# Stepwise changes to an antibody against a Bacillus MarR regulator

The target was a MarR family transcriptional regulator from Bacillus: MENKKSIEFLSDYSWKGKDREQIIQEMELEDYEQKYLDQAMQELVAEGKYTGYHLDRRILLLIDMHEDEDDFDEDDVVYIR

The starting antibody Fv, numbered sequentially along each chain, was: VH: QVQLQESGPGLVKPSETLSLTCTVSGFPMKGAFWHWVRQAPGKGLEWLGVILAGGHKFYNTPFTSRLTISVDTSKNQFSLKLSSVTAADTAVYYCAREASDIISHWGQGTLVTVSS VL: EIVLTQSPDFQSVTPKEKVTITCRASQSVDDSLHWYQQKPDQSPKLLIKHASQSVSGIPSRFSGSGSGTDFTLTINSLEAEDAATYYCQQDGSLPLTFGQGTKLEIK

Structure prediction before any mutation:
Amino acid sequence: MENKKSIEFLSDYSWKGKDREQIIQEMELEDYEQKYLDQAMQELVAEGKYTGYHLDRRILLLIDMHEDEDDFDEDDVVYIR
Amino acid sequence: QVQLQESGPGLVKPSETLSLTCTVSGFPMKGAFWHWVRQAPGKGLEWLGVILAGGHKFYNTPFTSRLTISVDTSKNQFSLKLSSVTAADTAVYYCAREASDIISHWGQGTLVTVSS
Amino acid sequence: EIVLTQSPDFQSVTPKEKVTITCRASQSVDDSLHWYQQKPDQSPKLLIKHASQSVSGIPSRFSGSGSGTDFTLTINSLEAEDAATYYCQQDGSLPLTFGQGTKLEIK
């Protein structure tokens, strides 16, 4: 079963002022996503962006930039609810 | 320089599948978001969806049952298929590139007319 | 879905005048709001990013302001070449949405 949070949750979620472990738990981040969490947080703090939506998409962008496609689950389609 | 070019049939019959390809030059596809946006004649812009080079994709809700976006990194292309089209799908279709959280590069757009 | 409502829908303006276009979001998008210019038969062109940041190659008469739900595009001293339709666009949430557009004509 897909482990990703809904777009509505991600848009309403704020990670401002939360530590790494709280964010991992509340966003249900998988191990491969956690690899990029610190970098994503650092970049987004500099940009003033604190929603779960911005964090999730920054992690996806970093994964896409740096990982082989074999590390992804097949056909991750996120329907907007 | 980054260039995006839409290609595909300009006329599609109702109930058939609209199929377009965007050819990307000047940038590798990894590390960017690749969008489809459309604009019905005389109307505003409507976002359809987005794909990453790795295959992750997000579709706008009204299109989830009819829309397929795909990517072929070996050809520097990404594609749109919209099934079961009606006259309401007549529009100019744009492909676009987003980097650094901003869409800044757009294709020239291609008109697709749905008519019997 | 975040609805962006622009005002006005249409405005006919004399050259050299100041033009103000507003965009209101149905929910906060912080500064994730961008402005595009679209001339007839052309693709959109980015004018202002992140509510108020300038874009290289765009004349300084274009400026943006606002955050949260209320945003403004300002054109100081309108030029004839500025006749176009202007759109705001948000990426603070999915789906990405655009305002309905504001068409400017030159008297």

All structures and changes in binding were predicted by computation, and none was confirmed by measurement.

## Step 1: Heavy-chain K30H and G54H

Histidine replaced both heavy-chain K30, which rested against target M65 from CDR-H1, and G54, whose CDR-H2 backbone hydrogen-bonded to target D64. With both applied, binding was predicted to stay about the same, so the starting design was retained.

H30 hydrogen-bonded to the target's E69 and D64 backbone, while H54 added a side-chain bond to D64 and touched E69 and F72. The cost of stripping water from these polar groups may have offset the added contacts.

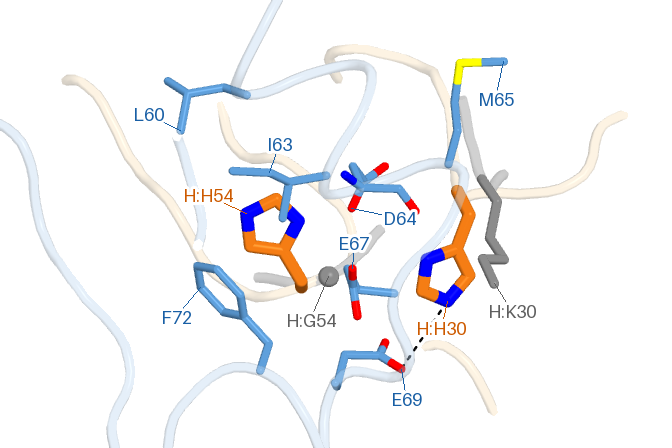
Heavy-chain K30H and G54H near target D64, M65, E69 and F72, with old side chains gray, new ones orange and target residues blue. The close-ups each come from a single predicted structure, whose polar contacts are dashed; the discussion ignores those that don't recur across predictions.

## Step 2: Heavy-chain G31L

Heavy-chain G31 in CDR-H1, which hydrogen-bonded to target D64 through its backbone, became leucine. The replacement was predicted to hinder binding severely and was dropped.

The variant could not be placed reliably on the target. Glycine fits tight spaces and unusual backbone angles, and leucine may have met neither need.

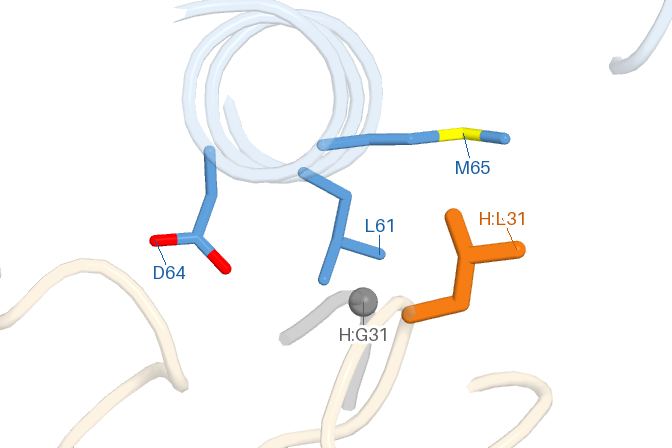
Heavy-chain G31L with target L61, D64 and M65.

## Step 3: Heavy-chain H56R

Arginine replaced heavy-chain H56, a CDR-H2 residue lying against target L60 and F72. The variant was expected to bind more tightly than the starting design and became the best design so far.

R56 kept both contacts and also reached target V78. No salt bridge appeared, so the gain plausibly came from its long side chain lying along this hydrophobic patch.

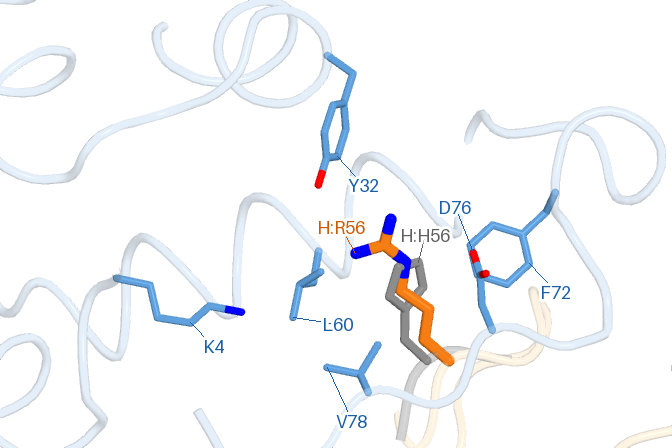
Heavy-chain H56R with target L60, F72, D76 and V78.

## Step 4: Heavy-chain G31V and F58W

Valine replaced heavy-chain G31, the backbone partner of target D64, and tryptophan replaced heavy-chain F58, which touched target L60 and V78 from CDR-H2. Together they weakened predicted binding sharply, and neither was kept.

No dependable model of the complex emerged. Step 2 made position 31 the likelier cause, although tryptophan's own effect remained unknown.

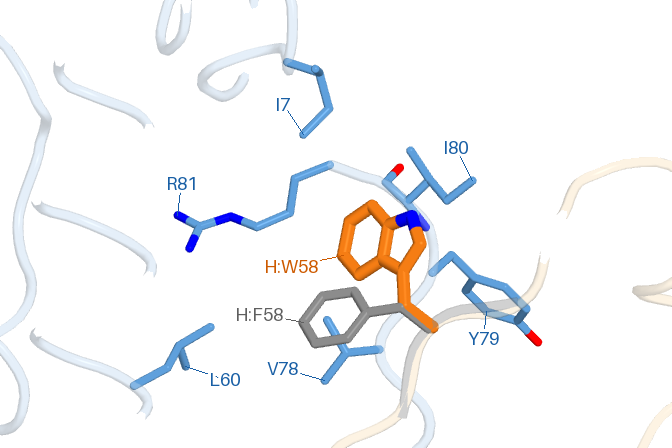
Heavy-chain F58W, with the variant superimposed on the earlier design's pose, near target L60, V78, I80 and R81.

## Step 5: Light-chain G92K

Light-chain G92 in CDR-L3, whose backbone hydrogen-bonded to target S11, became lysine. This hindered computed binding and was set aside.

K92 touched target T51, and heavy-chain D101 gained packing against target K49, but light-chain positions 92 and 93 both lost their bonds to S11. Adding a side chain probably shifted the loop.

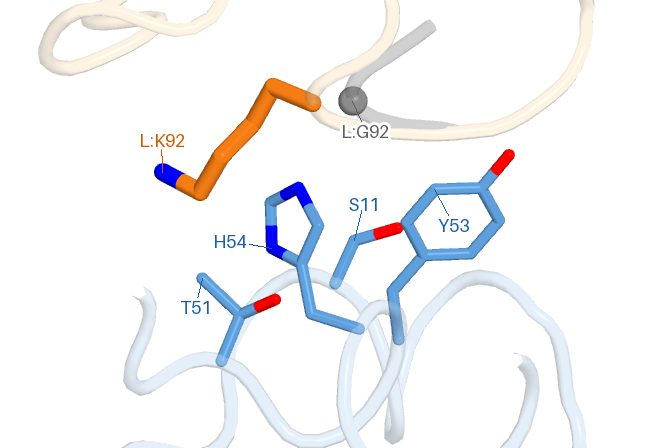
Light-chain G92K with target S11, T51, Y53 and H54.

## Step 6: Heavy-chain G31M and A32Y

Methionine replaced heavy-chain G31, bonded to target D64, and tyrosine replaced its neighbour A32, which only grazed target L61 and D64. The variant was expected to bind far more weakly than the best design so far and was discarded.

M31 kept the backbone bond and touched target M65, while Y32 hardly reached L61. Heavy-chain K30 lost M65, and light-chain S93 lost target S11. Crowding at position 31 would fit all the variants there, though tyrosine may have contributed.

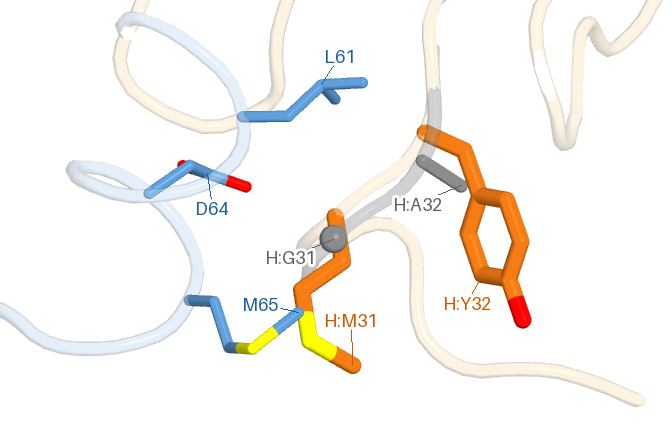
Heavy-chain G31M and A32Y with target L61, D64 and M65.

## Step 7: Heavy-chain A53H

Heavy-chain A53 in CDR-H2, another backbone partner of target D64, became histidine. With this replacement, modelled binding weakened greatly, so alanine stayed.

H53 kept the backbone bond and added packing and a side-chain bond to D64. However, heavy-chain K30 lost its hold on the target's M65 and E67 backbone, suggesting that the ring displaced neighbouring contacts.

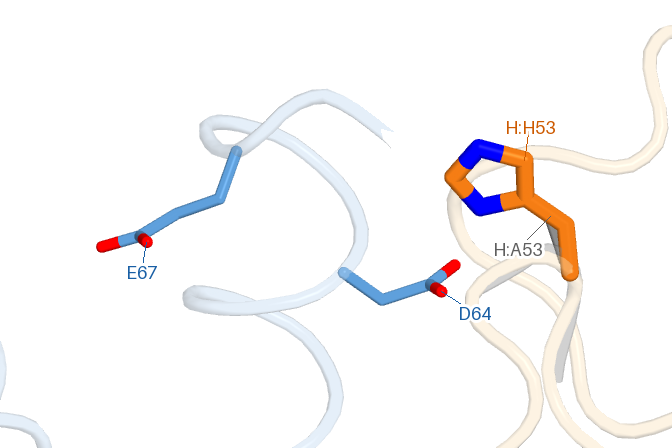
Heavy-chain A53H with target D64 and E67.

## Step 8: Heavy-chain A53S

Serine next replaced the same heavy-chain alanine beside target D64. It was roughly binding-neutral in the prediction and was not adopted.

S53 also added a side-chain bond to D64, while heavy-chain K30 traded its contact with target M65 for a bond to the D64 backbone. Since serine and histidine both bonded to D64, size probably explained their different outcomes.

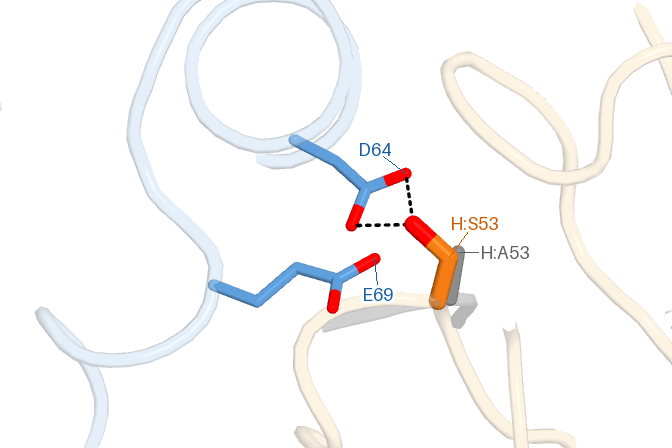
Heavy-chain A53S with target D64 and E69.

## Step 9: Heavy-chain Y59P

Proline replaced heavy-chain Y59, which just brushed target I80 from CDR-H2. The variant was expected to bind more weakly than the best design so far and was dropped.

P59 made no lasting contact, and heavy-chain K30 lost its packing against target M65. Proline restricts the backbone and lacks an amide hydrogen, so it may have distorted the strand supporting the loop.

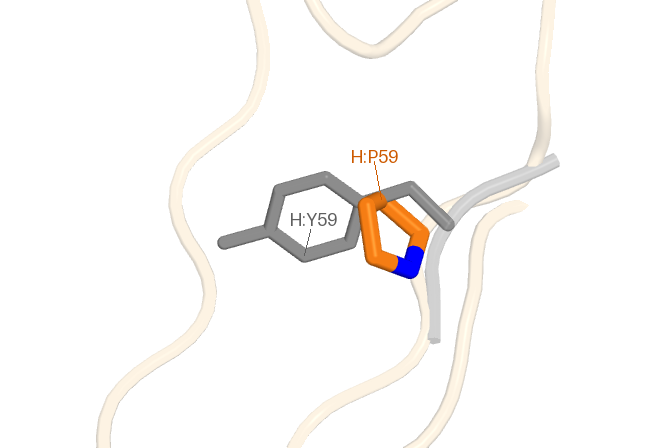
Heavy-chain Y59P, with the old binder superimposed on the new pose and no target residue near enough to draw.

## Step 10: Light-chain S32R

Light-chain S32 in CDR-L1, hydrogen-bonded to target H54, became arginine. Once this was applied, predicted binding weakened, and serine was retained.

R32 leaned on H54 without the bond and brought positive charge near target K49. Heavy-chain D101 lost its salt bridges to target R57 and R58, and light-chain S93 lost target S11. Repulsion and bulk likely unsettled this basic patch.

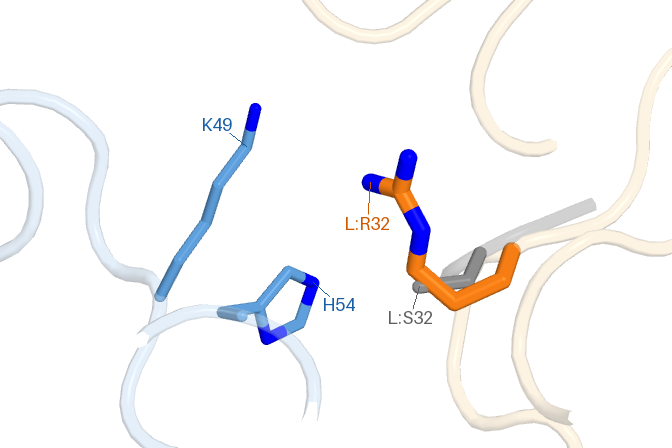
Light-chain S32R with target K49 and H54.

## Step 11: Light-chain G92F

Phenylalanine replaced light-chain G92, the backbone partner of target S11. It was computed to hinder binding and was not kept.

The ring met target T51 and H54, but the S11 bonds from light-chain positions 92 and 93 vanished, as with lysine. The same loss from such different side chains suggested that the loop's shape depended on glycine.

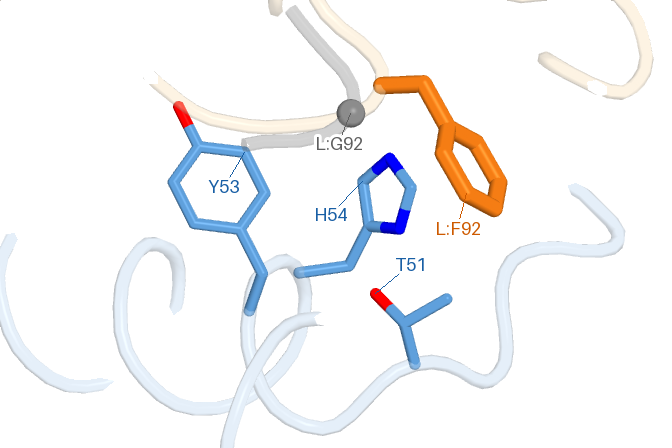
Light-chain G92F with target T51, Y53 and H54.

## Step 12: Heavy-chain S100D

Heavy-chain S100 in CDR-H3, in marginal contact with target K49, became aspartate. The variant was expected to bind about as tightly as the best design so far, which stayed in place.

D100 found no stable partner on the target. Its charge probably remained in water, contributing little.

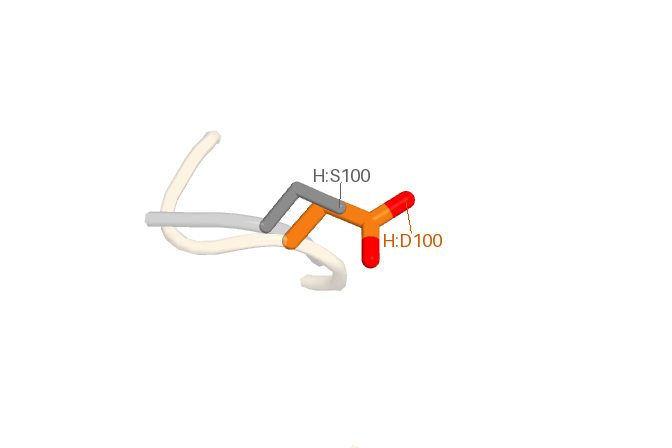
Heavy-chain S100D, with no target residue near enough to draw.

## Step 13: Light-chain L94Q

Glutamine replaced light-chain L94, which sat against target I7, Y53 and I80 from CDR-L3. With it, predicted binding strengthened, and L94Q was carried forward alongside heavy-chain H56R.

Q94 kept I7 and Y53, lost I80 and showed no new hydrogen bond. These contacts did not explain the gain.

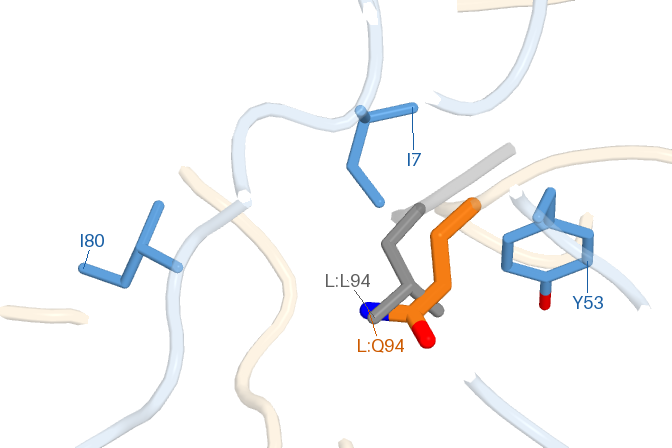
Light-chain L94Q with target I7, Y53 and I80.

## Step 14: Heavy-chain S100R and light-chain S93T

Heavy-chain S100, by now without a consistent target contact, became arginine, and light-chain S93, hydrogen-bonded to target S11 from CDR-L3, became threonine. The pair was predicted to help binding, and both joined the best design so far.

R100 formed a salt bridge with target E43 and lay against target R58 despite their like charges, while T93 preserved the S11 bond. Arginine's reach may have helped, as may threonine's more restricted shape, but neither replacement was tested alone.

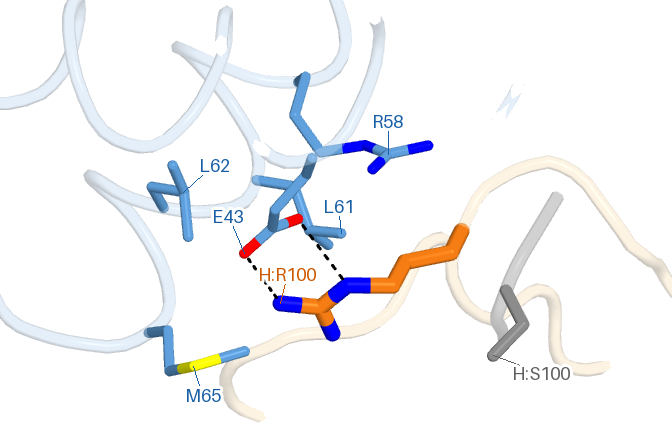
Heavy-chain S100R with target E43, R58, L61 and L62.

## Step 15: Heavy-chain E98W

Tryptophan replaced heavy-chain E98, which formed a salt bridge from CDR-H3 to target R57. The variant was expected to bind more weakly than the best design so far and was rejected.

W98 did not engage the target steadily. Heavy-chain D101 also lost its bridges to target K49 and R57, and heavy-chain framework residue T73 lost packing against target E69. Exchanging an acid for a bulky neutral ring apparently disrupted the wider charge network.

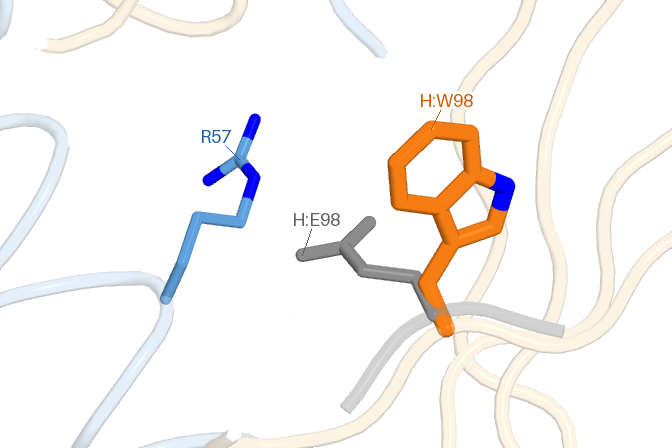
Heavy-chain E98W with target R57.

## Step 16: Heavy-chain F58Y

Heavy-chain F58, now resting on target L60 and R81, became tyrosine. Modelled binding remained essentially unchanged, so phenylalanine stayed.

Y58 touched target L60, V78 and I80, while heavy-chain T73 lost its bond and packing with target E69. Either ring seemed able to cover L60, with the other gains and losses perhaps cancelling.

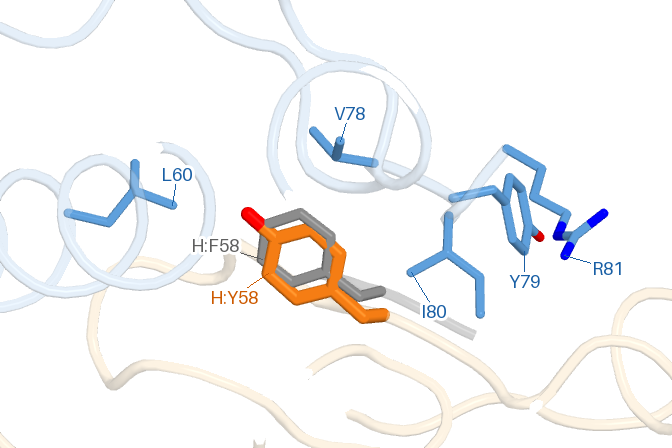
Heavy-chain F58Y with target L60, V78, I80 and R81.

## The final design

The best design overall came from step 14 and carried heavy-chain H56R and S100R with light-chain S93T and L94Q. It was predicted to bind far better than the start, through a confidently modelled interface.

Its sequence was: VH: QVQLQESGPGLVKPSETLSLTCTVSGFPMKGAFWHWVRQAPGKGLEWLGVILAGGRKFYNTPFTSRLTISVDTSKNQFSLKLSSVTAADTAVYYCAREARDIISHWGQGTLVTVSS VL: EIVLTQSPDFQSVTPKEKVTITCRASQSVDDSLHWYQQKPDQSPKLLIKHASQSVSGIPSRFSGSGSGTDFTLTINSLEAEDAATYYCQQDGTQPLTFGQGTKLEIK

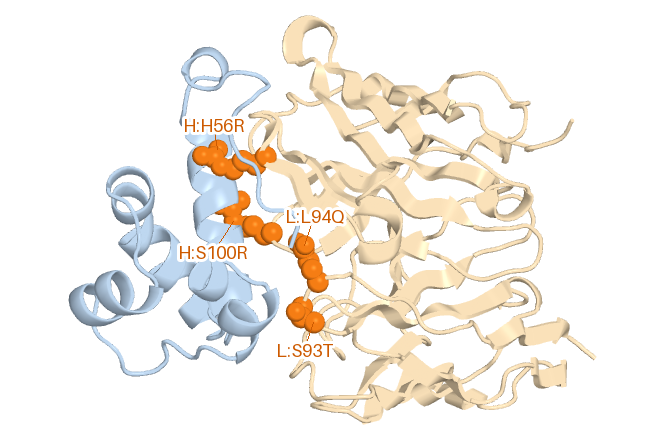
The whole final complex, with the target pale blue, the binder pale orange and side chains that differ from the start as orange spheres.

## What the predictions favored

The predictions favored acidic residues facing the target's basic patch: heavy-chain E98 paired with target R57, and heavy-chain D101 with target K49, R57 and R58. Arginine at heavy-chain 100 reached target E43, though its predicted benefit was seen only alongside light-chain T93.

Target D64 was held by the backbones of heavy-chain G31, A53 and G54. Glycine was favored at 31 and a small residue at 53, while 54 tolerated histidine in combination with K30H. The surface around target L60, L61 and F72 suited aromatic or long side chains, supplied by heavy-chain F33, L52, R56 and F58.

On the light chain, the models favored serine at 32, glycine at 92, a hydroxyl at 93 for target S11, and glutamine over leucine at 94 against target I7 and Y53.

They disfavored bulk at heavy-chain 31 and 53 or light-chain 92, proline at heavy-chain 59, arginine at light-chain 32, and tryptophan in place of heavy-chain E98. New contacts generally brought no predicted gain when they cost established ones elsewhere.